Q: Which surface does this nanobody cover on its target, the cystatin-B-like protein of Boleophthalmus pectinirostris?

Target: MGASVTTPHEITPLQFADEEVKTMCYSVKGQVEQKTGQKYDTFEAKSFKTQDLDHGTSYFITVQVGANEHVDMYVIKELSGQLIVQGVQEFKEPQS

Starting nanobody: QVQLVESGGGLVQAGDSLRLSCAASGRTSSFYNYGWFRQALGKEREFVAVITGFIGRTYYTDSVKGRFTISRDNAKNTVYLQMNSLKPEDTAVYYCARTNFKPYTKPGKASSYDYWGQGTQVTVSS

This is the structural model for those sequences.
């Protein structure tokens, strides 16, 4: 066996955003805008899940960006406290 | 290699229920998005439902809201579409599809999906 693969810890149940996650969300707004090419007037964390990593914590955050519009963002918080947006998924009300 | 295999289609009467399954093989991750799309004869393929890879957010096209439910069982690498109160207009070939994780994704768009199953026919008679 080439490696003992470190299995990620279980992802937590969905939680409402608290003040820490809201602050984190706002601080990474620019990274999200860079990935989507859009500027957001509304950018409010609503809910999140976490997953512990060897070198930090992954945050999976649902962010409201419009009345019927959300983005889900994947953020790694490193042990240093640095926040890195890994990915963004954009949702609109589904269309037929 | 990744394979998606749909099952559970068939011929039913209006008002009946069906449960479609999509078995995924190959590399798997809780981060992958899975969607159901359908294509009626002579029409374009249309979005039906999606379950996202990390939040588990679900979205449905308007015509199926309240009747269809997408879910997944990560232990079995299987995605389901529970279809209740079926109508003749639900008649179509139903496709399961998967995205990989990407820095920017729109999971409600067919063009976002990297892998597709072969489809399973659902026919609803009046």
């Amino acid at each position: 066996m080439g490696a003992s693969v470190t299995t990620p810890h279980e992802i937590t149940p969905l939680q409402f955003a608290d003040e820490e996650v809201k602050t984190m969300c706002y601080s990474v707004k620019g990274q999200v805008e860079q990935k989507t090419g859009q500027k957001y007037d509304t950018f409010e964390a609503k809910s999140f899940k976490t997953q512990d990593l060897d070198h930090g914590t992954s945050y999976f955050i649902t962010v409201q960006v419009g009345a019927n519009e959300h983005v889900d963002m994947y953020v790694i918080k490193e042990l240093s406290g640095q926040l890195i947006v890994q990915g963004v998924q954009e949702f609109k009300e589904p269309q037929s | 290699q990744v394979q998606l295999v749909e099952s559970g289609g068939g011929l039913v009467q209006a008002g009946d229920s069906l449960r479609l399954s999509c078995a995924a093989s190959g590399r798997t991750s809780s981060f992958y998005n899975y969607g159901w799309f359908r294509q009626a004869l002579g029409k374009e393929r249309e979005f039906v439902a999606v379950i996202t890879g990390f939040i588990g957010r679900t979205y449905y096209t308007d015509s199926v809201k309240g009747r269809f439910t997408i879910s997944r069982d990560n232990a079995k690498n299987t995605v389901y579409l529970q279809m209740n109160s079926l109508k003749p207009e639900d008649t179509a070939v139903y496709y399961c599809a998967r995205t990989n994780f990407k820095p920017y994704t729109k999971p409600g768009k067919a063009s976002s999906y990297d892998y597709w199953g072969q489809g399973t026919q659902v026919t609803v008679s009046s």

A: It covers one face of a beta sheet and its edge. CDR2 lies over target F60, D72 and Y74, while CDR3 pairs with the strand from target V88 to E90 and reaches a nearby helix. Numbering is sequential along each chain. All structures and outcomes here are computed predictions, and none has been confirmed by experiment.

Q: What happens in the first step, the nanobody change R57N?

A: It ranks better and becomes the baseline, the design that further changes build on. Arginine forms a salt bridge with target D72 and a hydrogen bond with target T62. Asparagine hydrogen-bonds to D72, which suggests that a short, neutral side chain is enough here.

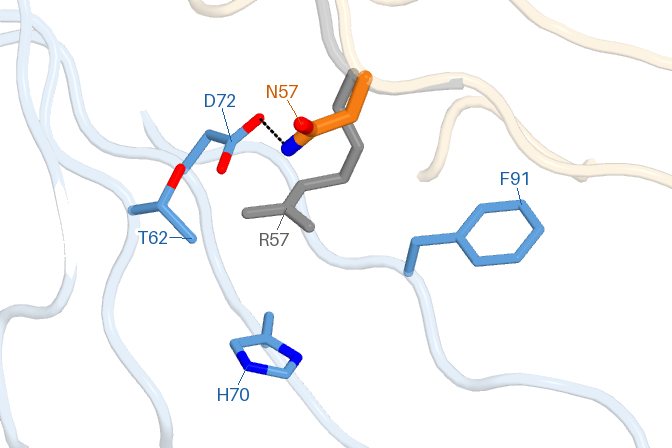
R57N near target T62 and D72, with the old side chain gray, the new one orange and target residues blue. The close-ups each come from a single predicted structure, whose polar contacts are dashed; the discussion ignores those that don't recur across predictions.

Q: And G108D?

A: It ranks worse. Glycine grazes target F91, aspartate finds no lasting partner, and binder F47 loses its contact with F91 as binder T52 gains one. A side chain here may disturb the loop.

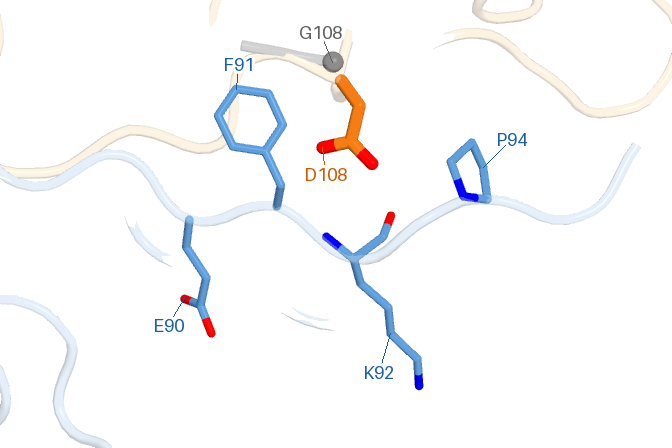
G108D near target E90 and F91.

Q: How does G56D/T105V fare?

A: The pair is predicted to bind worse. Aspartate only brushes target K49, and valine keeps threonine's backbone hydrogen bonds to target V88 and E90. Binder I55 loses its backbone bond to K49, although binder T52 gains a bond to target D72. This step cannot separate the two changes.

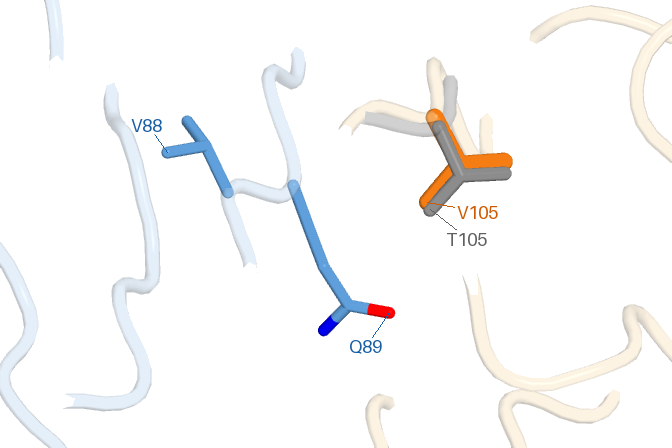
T105V beside target V88 and Q89.

Q: What about K106R?

A: It ranks about the same, so lysine stays. Both positively charged side chains make only glancing contact with target E90.

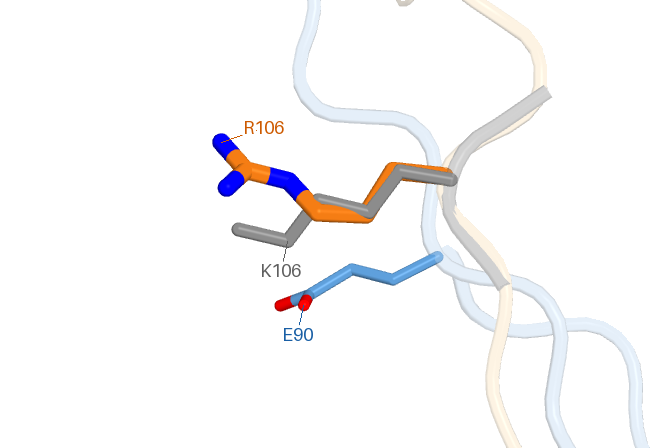
K106R beside target E90.

Q: And I55L/T105V?

A: This ranks worse. Leucine still rests against target F60 and D72, but lacks isoleucine's contact with target L14 and its backbone bond to target K49. Valine preserves the strand pairing, yet either change could be responsible.

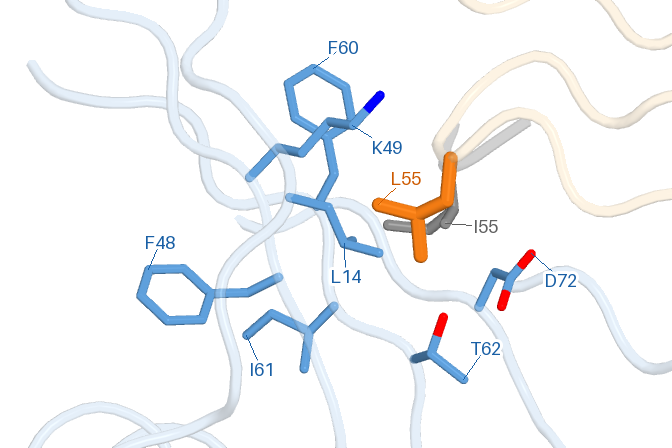
I55L among target L14, K49, F60 and D72.

Q: What does F54I do?

A: The ranking hardly moves, and the baseline stands. Phenylalanine spreads across target F60, D72, Y74 and Q89. Isoleucine keeps F60 and adds a backbone hydrogen bond to target K49, perhaps offsetting the lost packing.

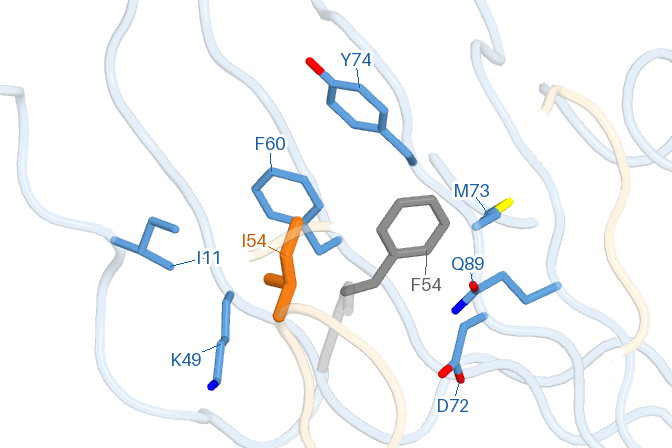
F54I among target K49, F60 and Y74.

Q: How about I55V/F101M?

A: Predicted binding is worse. The smaller valine retains only target F60 from isoleucine's contacts, and methionine loses the ring's hold on target Y74, Q86 and G87. Both losses could contribute.

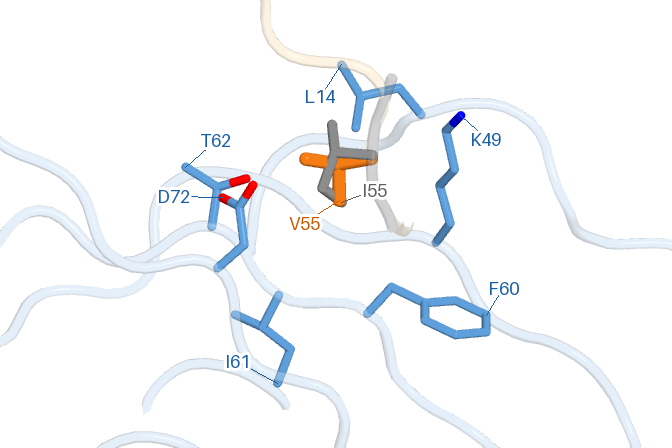
I55V near target L14, K49 and F60.

Q: And F31I, in CDR1?

A: It ranks about level and is not kept. Phenylalanine lies against target F60 and Y74, whereas isoleucine has no stable contact, so this ring appears to add little.

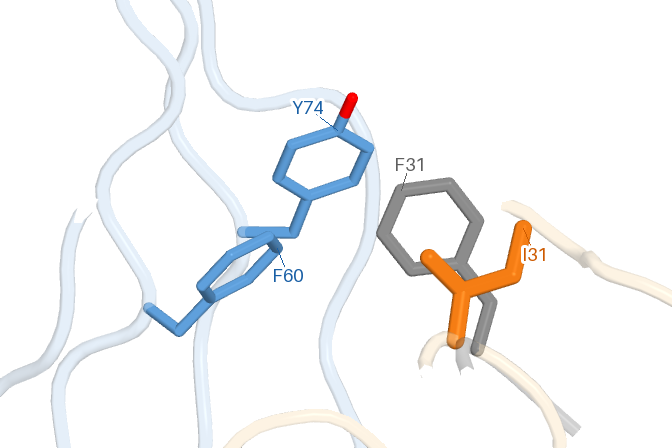
F31I near target F60 and Y74.

Q: What does T105V do alone?

A: It ranks worse, so it may account for part of the earlier paired losses. Both residues bond through their backbone to target V88 and E90 and rest on target Q89. These contacts do not explain the drop.

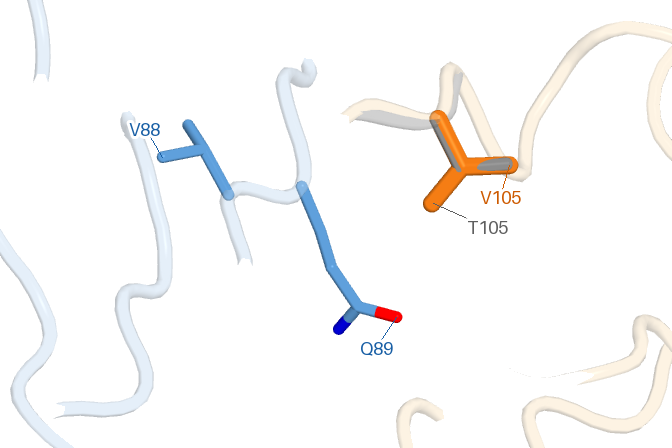
T105V alongside target V88 and Q89.

Q: What follows from Y59R/F101L?

A: The design is predicted to bind far worse. Arginine meets target F91 as tyrosine does, but binder F47 loses that contact. Leucine keeps target Y74 while giving up Q86 and G87. Removing two aromatic rings may cost more than the packing gained elsewhere restores.

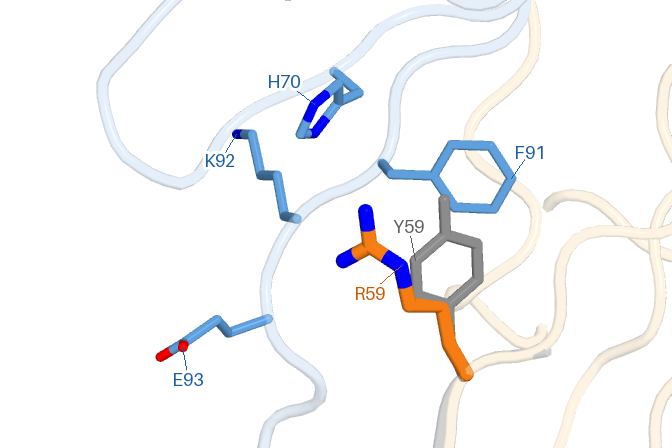
Y59R near target H70 and F91.

Q: And Y104F?

A: It ranks worse. The ring still sits on target T36 and V88, but the contact with target K35 and the hydrogen bond to target E90 disappear. Tyrosine's hydroxyl probably matters as a partner for that acidic residue.

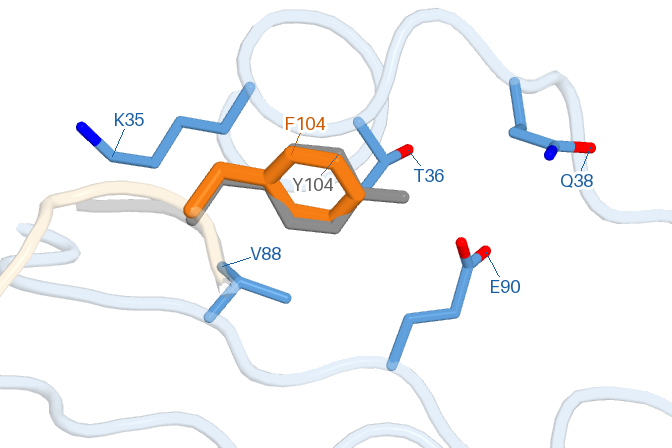
Y104F among target K35, T36, V88 and E90.

Q: How does F101L do by itself?

A: It is predicted to bind worse. Phenylalanine covers target Y74, Q86 and G87, while leucine just skims Y74. A flat ring likely suits the surface left open by a glycine. The milder drop suggests that Y59R adds to the loss when the two are paired.

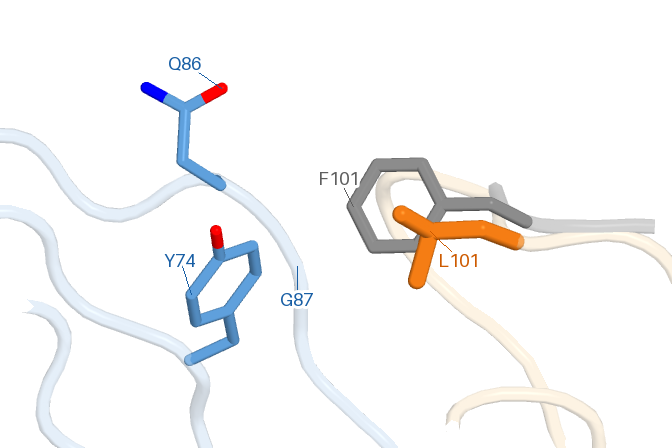
F101L near target Y74, Q86 and G87.

Q: What about F54I/P107L?

A: It ranks better, and both changes enter the baseline. Proline contacts only target Q89, whereas leucine also reaches E90 and F91 and forms a backbone hydrogen bond with E90. Unlike proline, it has a backbone NH to donate. Isoleucine meets target I11 and F60 and bonds to K49, and binder T52 gains a bond to target D72. Since F54I alone is neutral, the gain probably comes from P107L or from the combination.

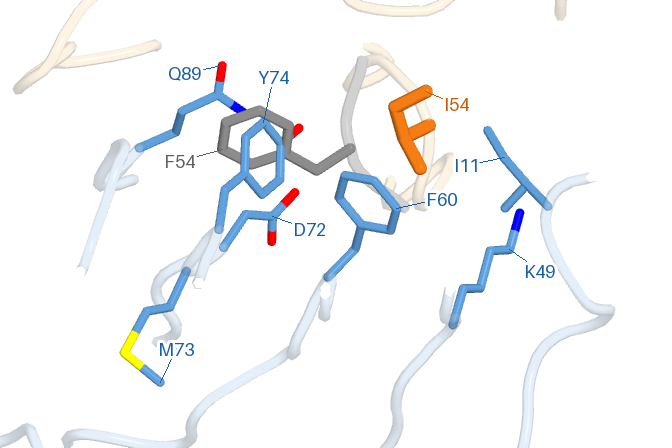
F54I among target I11, K49 and F60.

Q: And N57I/F101N?

A: That ranks far worse, with no reliable placement of the nanobody. In the baseline, binder N57 hydrogen-bonds to target T62 and D72, and binder F101 lies against target Y74. A greasy side chain at the polar site and a small polar one in place of the ring could both hurt.

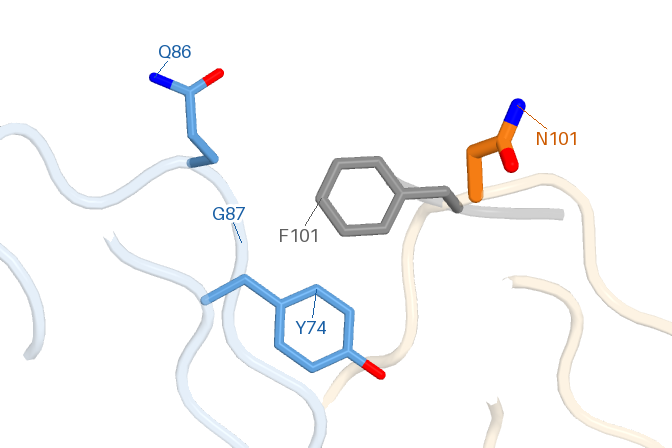
F101N, laid onto the earlier design's pose, near target Y74, Q86 and G87.

Q: How does G53T/L107F compare?

A: Predicted binding is far worse, and the contacts do not show why. Neither glycine nor threonine steadily touches the target, and phenylalanine keeps leucine's contacts with target Q89, E90 and F91. Added bulk at either position might strain a loop.

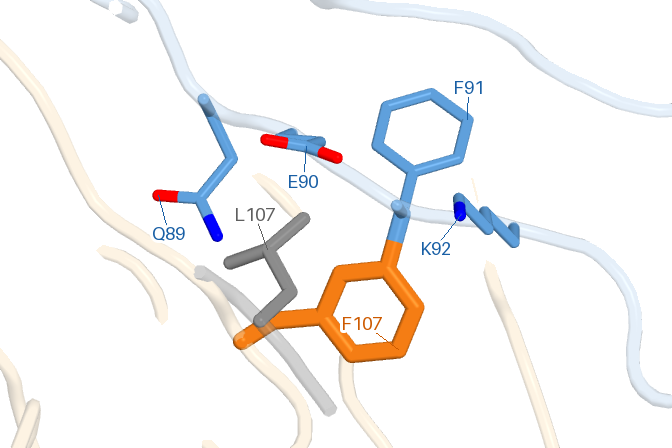
L107F beside target Q89, E90 and F91.

Q: What happens with I55L/K106R?

A: The pair ranks better and is carried forward. Leucine keeps isoleucine's contacts with target F60, I61 and D72 but drops Y74, while arginine, like lysine, only grazes target E90. Nothing there explains the gain or singles out one change. The backbone bond to target K49 now comes from binder I54, which may make leucine easier to accommodate than before.

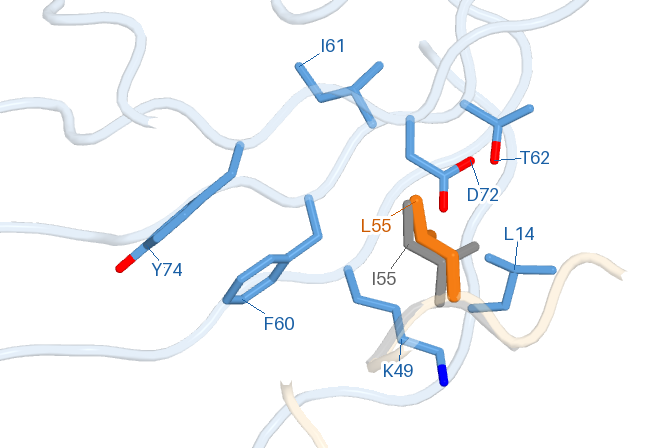
I55L among target F60, I61, D72 and Y74.

Q: And T105V/K109R?

A: It ranks about the same, so neither change is kept. The backbone bonds to target V88 and E90 persist, and neither lysine nor arginine at 109 has a lasting contact. Valine's earlier penalty may depend on the baseline or be offset by K109R.

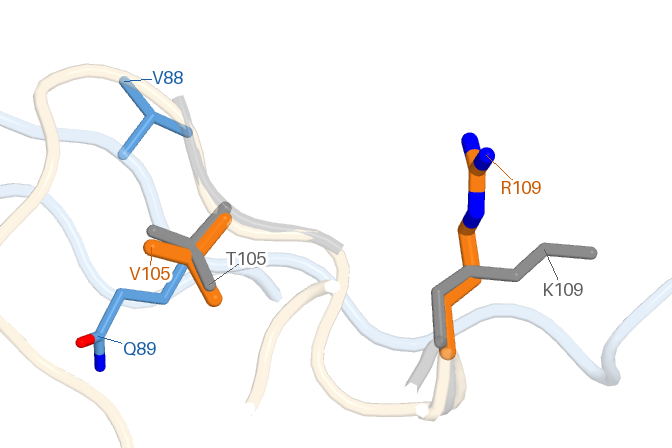
T105V/K109R with target V88 and Q89.

Q: What does G108V do?

A: It is predicted to bind far worse, and no dependable binding arrangement emerges. Glycine only brushes target F91, so the losses with both aspartate and valine suggest that the loop needs its small size or backbone freedom.

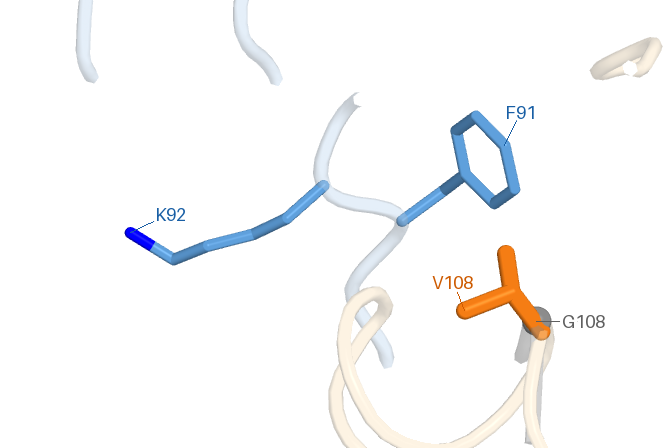
G108V, laid onto the earlier design's pose, near target F91 and K92.

Q: How about G56D alone?

A: It ranks better and joins the baseline. Glycine has no regular partner, while aspartate lightly touches target K49. Attraction between opposite charges is a plausible reason, though the contact is marginal. Its earlier loss comes alongside T105V and on a different baseline, either of which could mask a benefit.

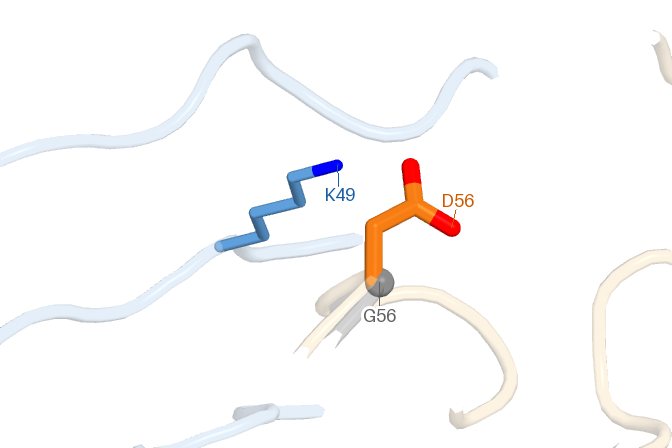
G56D near target K49.

Q: Which design ranks best overall?

A: The one carrying F54I/I55L/G56D/R57N/K106R/P107L. It is predicted to bind far better than the start, and its interface is modelled with confidence.

Final nanobody: QVQLVESGGGLVQAGDSLRLSCAASGRTSSFYNYGWFRQALGKEREFVAVITGILDNTYYTDSVKGRFTISRDNAKNTVYLQMNSLKPEDTAVYYCARTNFKPYTRLGKASSYDYWGQGTQVTVSS

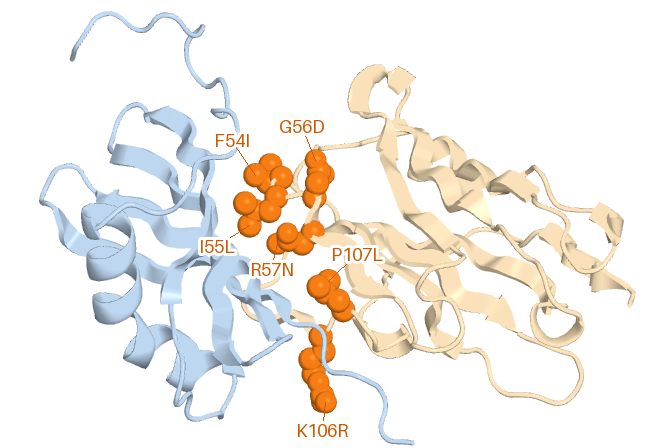
The final complex, with the target pale blue, the nanobody pale orange and side chains that differ from the start as orange spheres.

Q: What does this target want from a binder?

A: On the sheet face, the predictions favor hydrophobic side chains at binder 54 and 55 over target F60, short polar ones at binder 52 and 57 bonding to target D72, and aspartate at binder 56 near target K49.

Along the edge, they favor backbone pairing from binder 103, 105 and 107 to target V88 and E90, with threonine at 105 and leucine at 107. Aromatic residues surround this pairing: binder F101 covers target Y74 and G87, binder Y104 meets the helix and hydrogen-bonds to target E90, and binder F47 and Y59 rest on target F91.

The predictions argue against replacing the ring at binder 101, removing the hydroxyl at 104 or giving 108 a side chain. I55V, Y59R, N57I, G53T and L107F also call for caution, though each ranks worse as part of a pair and none is tested alone.